Nanobody variants against a bacterial STAS/SEC14 domain-containing protein

The target was a bacterial STAS/SEC14 domain-containing protein, possibly a single domain of it. Its binding site was mostly helical, with neighbouring loops, and mixed charged residues with exposed hydrophobic ones. All structures and binding effects here were computed, not measured.

Target sequence: MQEITFITYKGVRILYEDLENAKQEDVLPWIERAKGVIRSQPEKSVLALLNVKNAKFDTEVTAALKEFAKGNEPYVKFAAVYGIEGLKEIIFKSVLTFTGRKNLVLCKTLEEAKDILASKV

Starting nanobody (VHH) sequence: QVQLQESGGGLVQAGGSLRLSCAASGSIRIIDLWDWDRQAPGKQRELVATITIKGRTVYADSVKGRFTISRDNAKNTVYLQMNSLKPEDTAVYYCNAQLWYSSDSIDEYWGQGTQVTVSS

Predicted starting complex, target first:
Amino acid sequence: MQEITFITYKGVRILYEDLENAKQEDVLPWIERAKGVIRSQPEKSVLALLNVKNAKFDTEVTAALKEFAKGNEPYVKFAAVYGIEGLKEIIFKSVLTFTGRKNLVLCKTLEEAKDILASKV
Amino acid sequence: QVQLQESGGGLVQAGGSLRLSCAASGSIRIIDLWDWDRQAPGKQRELVATITIKGRTVYADSVKGRFTISRDNAKNTVYLQMNSLKPEDTAVYYCNAQLWYSSDSIDEYWGQGTQVTVSS
Repeated sequence: MQEITFITYKGVRILYEDLENAKQEDVLPWIERAKGVIRSQPEKSVLALLNVKNAKFDTEVTAALKEFAKGNEPYVKFAAVYGIEGLKEIIFKSVLTFTGRKNLVLCKTLEEAKDILASKV
Repeated sequence: QVQLQESGGGLVQAGGSLRLSCAASGSIRIIDLWDWDRQAPGKQRELVATITIKGRTVYADSVKGRFTISRDNAKNTVYLQMNSLKPEDTAVYYCNAQLWYSSDSIDEYWGQGTQVTVSS
């Protein structure tokens, strides 16, 4: 079940955005819920961890993710993405290019992602 | 293999219009996703517009309302109609085509770029 929840890691509040094992049809409804949580936060306050491990994407979801990432920019201090395994670097690079953001990185493990986010406080 | 040929660039006065085209050639199926990117001198490459095979479009905020991306699947061609051009639109414009075999297997192709220059 796809979730969005705040967790605490080494005293740091992180928004955990869990799309692990998501099917294509689950992603768009999740994006709408996630917008509500993120964009209600103070500007530049959100430390976001997106987990897309084993998630299934199509071109529609990819386009929606570009808009999602761009619209979140005013609210996000830093973002880390885990689980691009099974996704080509092309998708990740395209999202970064669209947003123009330098505050979003790809991570190889959840621990790396959490550590990077905790370092941004 | 797939080759992309861009056309329609050039010099135009501010407030003018240009229409960019990018045609894919070779023995290929219909392109799954088209992007237009641009890069001005000394600046990072910017994604300008996206169109999916189902016709969903995404635009950068800087061009929304002025630029329209469209596609002609019969010609395997993508277009960028650029209206109300501004000097800040001056850049090399690149088309990008993606063939999706799965979320894990995507082939990407780039055009050589076409110069757009908007004088004030």

Numbering is sequential along each chain, with no antibody scheme, and residues are the binder's unless marked as the target's. In the starting model, CDR1 placed L33 against target T59 and paired D35 with target K66. CDR2 lay along the target helix from T59 to E67, and framework L47 rested on target K66 and F98. In CDR3, W100 covered target F57, D58, T59 and I91, while I106 met target I90 and I91. Each variant was made from the best design so far, called the baseline, and compared with it.

D104E, in CDR3, was a predicted improvement over the starting design. The aspartate had only grazed target L87, whereas the glutamate lay against target G86. Nearby, S103 gained a hydrogen bond to the backbone of target F57 and Q98 reached target I90, while R56 in CDR2 moved its salt bridge from target E67 to E60. The longer side chain may have helped the loop settle without changing its charge. This variant became the baseline.

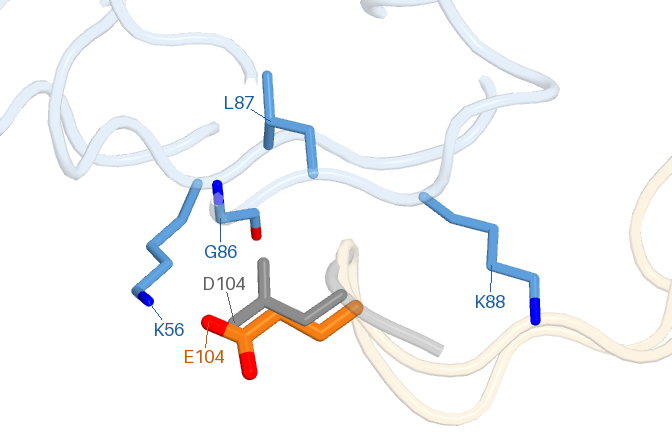
D104E near target K56, G86, L87 and K88, with the old side chain gray, the new one orange and target residues blue. In every panel, a dashed line is a polar contact in that particular model; some don't hold up in repeat predictions, and the text doesn't count them.

With I106A, also in CDR3, the binder was predicted to hold the target about as tightly. Isoleucine had leaned on target K88, I90 and I91, and alanine only brushed target L87 and I90. Either that packing was worth little, or new contacts such as L47 with target T97 made up for it. The baseline was unchanged.

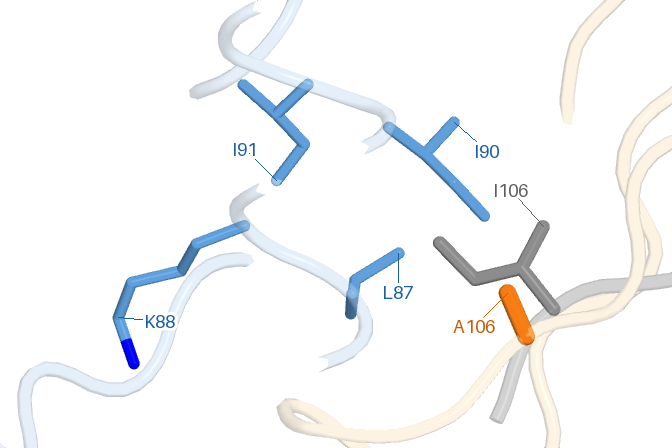
I106A beside target L87, K88, I90 and I91.

L33V, in CDR1, was computed to be worse. The shorter, branched valine still sat on target T59, but S103 lost its hydrogen bond to the backbone of target F57. The cost may therefore have been indirect and dependent on how CDR3 was seated. Leucine stayed.

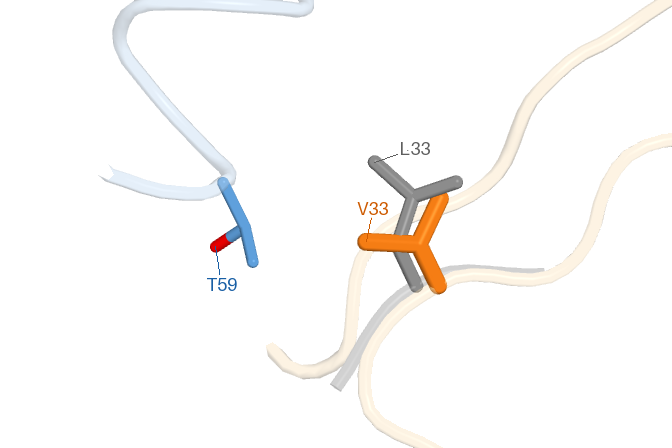
L33V next to target T59.

With W100E, predicted binding weakened sharply. The baseline tryptophan spanned target D58, T59, T62 and I91, but the variant could not be placed reliably on the target. Glutamate removed a broad aromatic surface and would have brought a negative charge near target D58, both plausible costs. The edit was dropped.

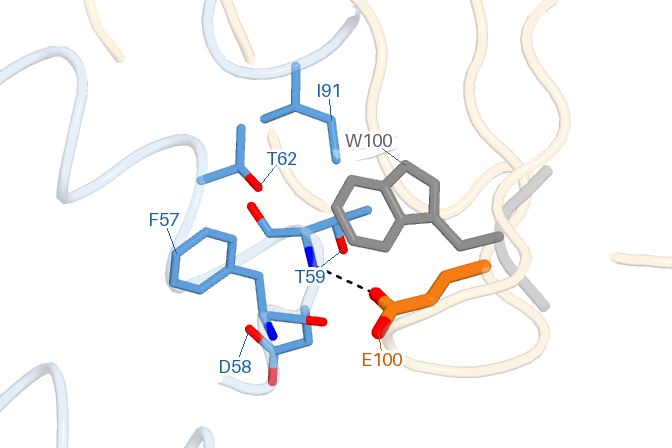
W100E with target F57, D58, T59, T62 and I91.

W100R brought a steep predicted decline from the baseline. Arginine could in principle have paired with target D58, yet no dependable binding arrangement emerged. Since both charges fared badly, loss of the indole ring was the likelier shared cause, and tryptophan was retained.

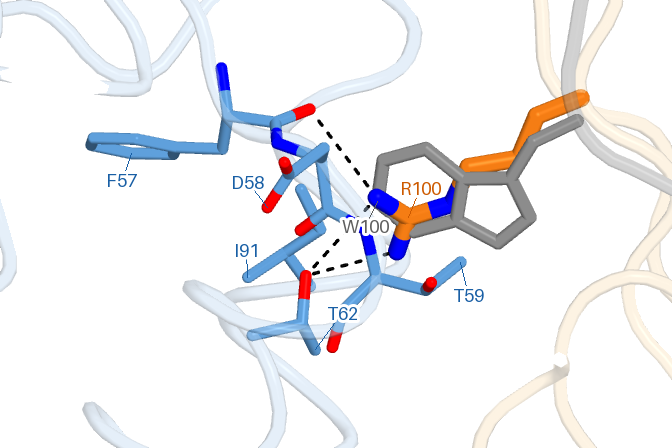
W100R with target F57, D58, T59, T62 and I91.

With L33P, the binder was expected to bind far less tightly. Its position on the target became uncertain, so the fate of the contact with target T59 could not be read. Proline restricts the backbone and lacks an amide hydrogen, which may have distorted CDR1. It was not kept.

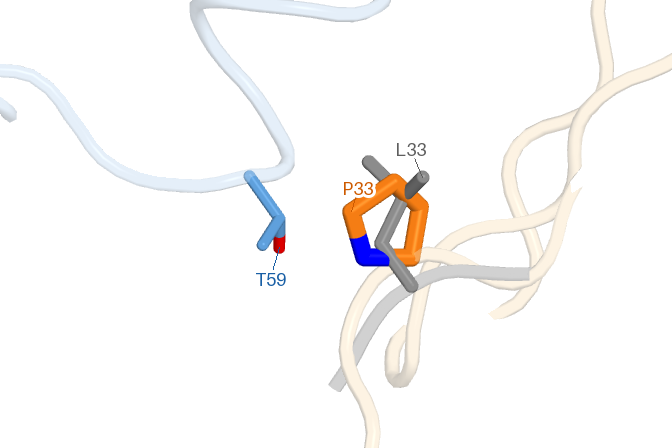
L33P near target T59, with the variant superimposed on the baseline's pose.

R56E, in CDR2, was computed to be far worse and was discarded. Arginine had formed a salt bridge with target E60 and rested on target A63, and the variant gave no trustworthy complex. Reversing the charge probably caused repulsion from a target helix carrying both E60 and E67.

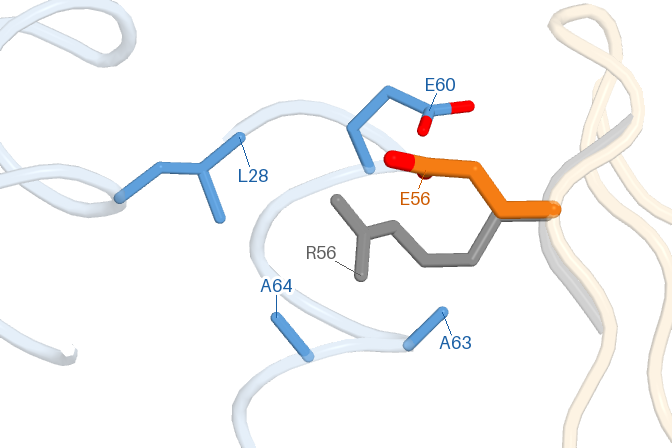
R56E superimposed on the baseline's pose, with target L28, E60, A63 and A64.

With L33N, modelled binding weakened. Asparagine still touched target T59 and W100 gained contact with target F57, but T50 lost its hydrogen bond to target K66. A polar amide may have been a poorer partner than leucine for the threonine's methyl group. The baseline stood.

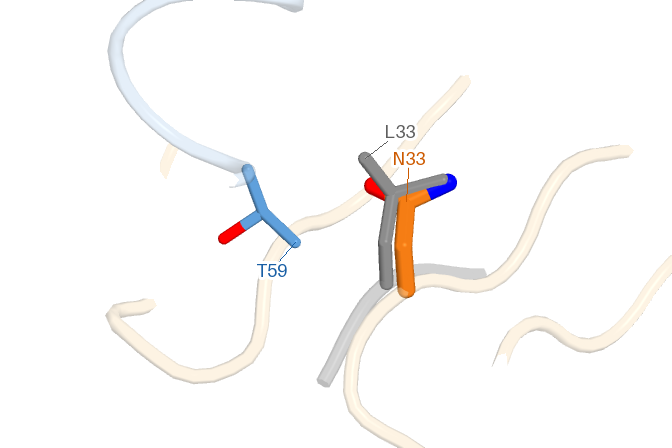
L33N next to target T59.

D32N, in CDR1, produced a large predicted decline and was set aside. Both side chains only skimmed target T59, so direct contacts did not explain the size of the loss. Elsewhere, R56 lost its salt bridge to target E60, Q98 left target I90 and W100 left target T62. The charge may have helped organize the binding loops.

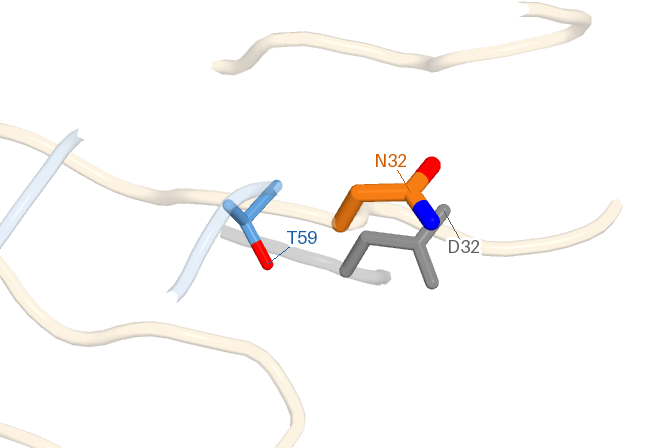
D32N near target T59.

With W100N, the binder was predicted to bind much more weakly. The small amide made no lasting contact where tryptophan had bridged target D58, T59, T62 and I91, and S103 came away from target F57. This loss with a neutral replacement strengthened the case that the large ring itself mattered. Tryptophan remained.

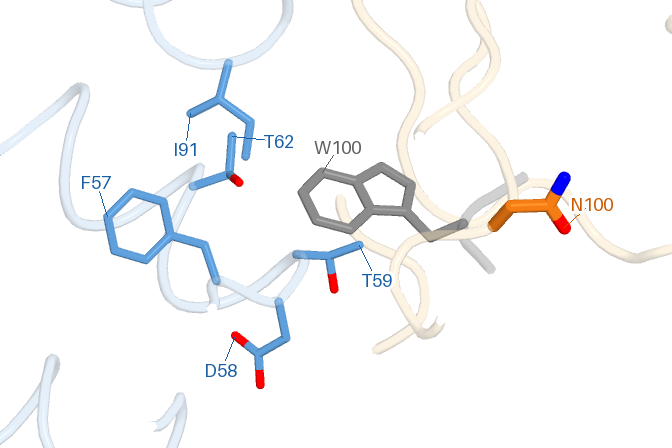
W100N with target F57, D58, T59, T62 and I91.

Y59L, in CDR2, was computed to be better. Tyrosine and leucine each made only marginal contact with target F98, and no other contacts changed, so the interface offered no clear reason for preferring the smaller aliphatic residue. The baseline became Y59L/D104E.

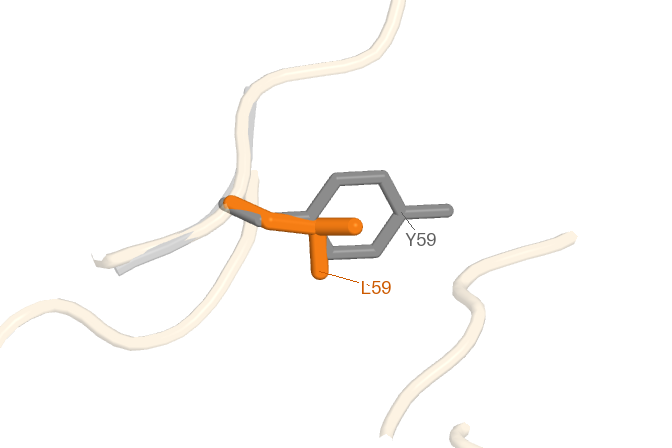
Y59L, with no target residue close enough to be drawn.

With E104D/I106A, predicted binding held about steady. Position 104 exchanged its contact with target G86 for a salt bridge to target K56, while alanine gave up most of the packing around target I90 and I91. The changes may have offset each other, and glutamate's earlier advantage may have depended on its surroundings. The pair was not adopted.

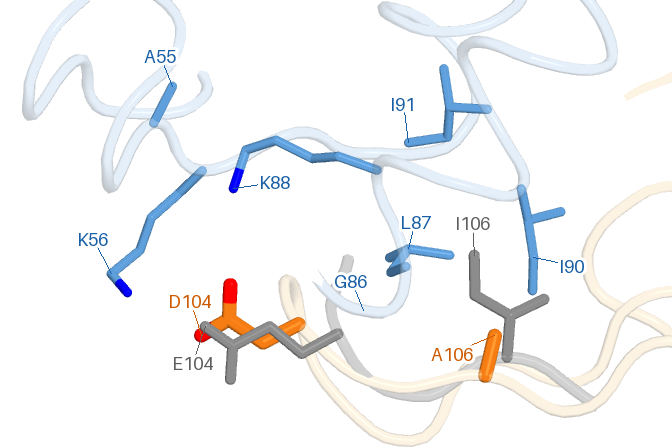
E104D/I106A with target K56, G86, L87, K88, I90 and I91.

K54R/S103E fell far below the baseline in predicted affinity. Arginine at 54 lay against target E60, as lysine had. Glutamate at 103 kept the hydrogen bond to the backbone of target F57 and reached target K56, but lost serine's packing against target F57 and a main-chain hydrogen bond with target K88. A bulkier residue may have unsettled CDR3, though neither edit was tested alone. Both were dropped.

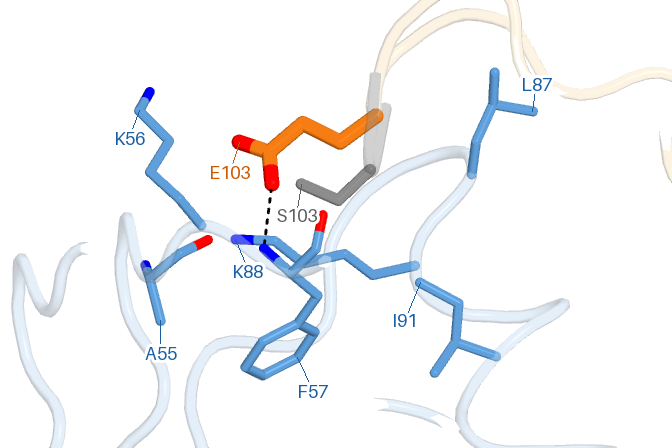
S103E with target K56, F57, L87, K88 and I91.

With I106A alone, now on the baseline containing Y59L, the binder was again expected to bind about as tightly. Alanine kept only glancing contact with target L87 and I90, and S103 drew away from target F57, while R56 switched its salt bridge to target E67. The bulk of isoleucine again seemed dispensable, and the baseline stayed as it was.

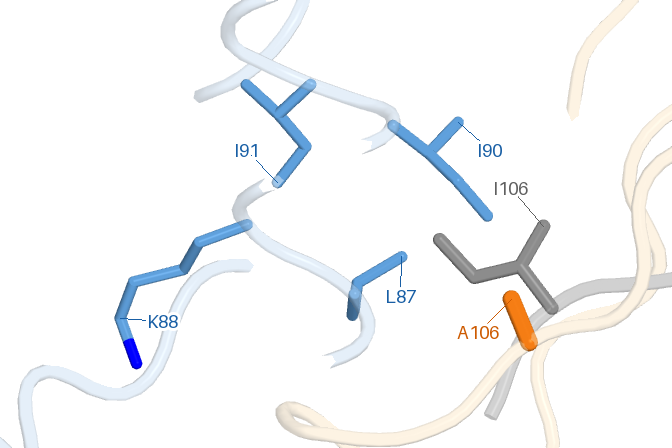
I106A near target L87, K88, I90 and I91.

L33V/I106A was computed to be better and became the baseline. Valine stayed on target T59, and alanine lightly touched target L87 and I90. I53 now also met target T59, and L47 gained a main-chain hydrogen bond with target T97. T50 traded its hydrogen bond with target K66 for packing, and the salt bridges from D35 to target K66 and from R56 to target E60 were lost. Alone, I106A had been neutral and L33V unfavorable, although the latter was tested before Y59L. Together, the smaller side chains may have let the nanobody seat differently.

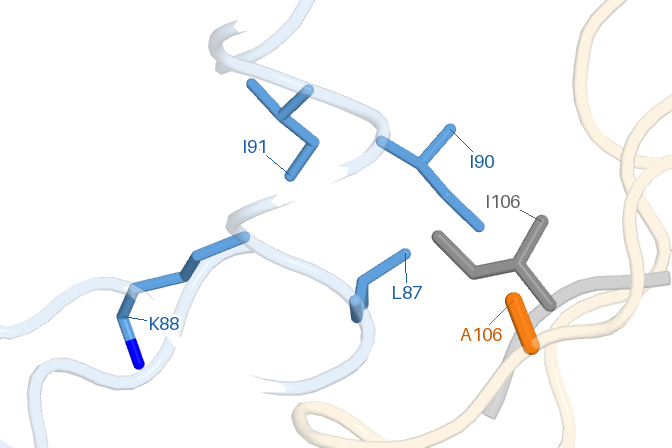
I106A, one edit of the pair, beside target L87, K88, I90 and I91.

The best design overall was L33V/Y59L/D104E/I106A. It had a confidently modelled interface and was predicted to bind far better than the starting nanobody.

Final sequence: QVQLQESGGGLVQAGGSLRLSCAASGSIRIIDVWDWDRQAPGKQRELVATITIKGRTVLADSVKGRFTISRDNAKNTVYLQMNSLKPEDTAVYYCNAQLWYSSESADEYWGQGTQVTVSS

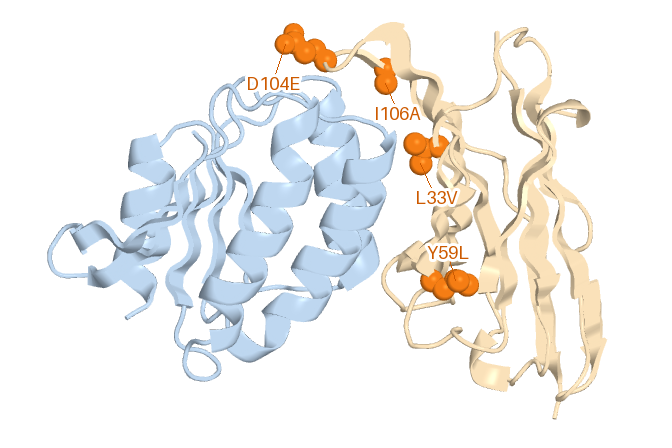
The final complex, with the target pale blue, the binder pale orange and side chains that differ from the start as orange spheres.

Against this target, the predictions favored a large aromatic residue at binder position 100, where tryptophan joined the target's F57 to T62 stretch with its L87 and I91. They also favored arginine at 56, facing the target's acidic helix, and aspartate at 32 despite its scant contact. L47, T52 and V58 supplied further contacts but were never varied. Position 33 suited an aliphatic side chain on target T59, either leucine or, in the design carrying A106 and L59, valine. Leucine was preferred to tyrosine at 59, glutamate at 104 helped in at least one setting, and 106 needed little bulk. The predictions argued against charged or small polar residues at 100, an acid at 56, proline or asparagine at 33, asparagine at 32, and the K54R/S103E pair.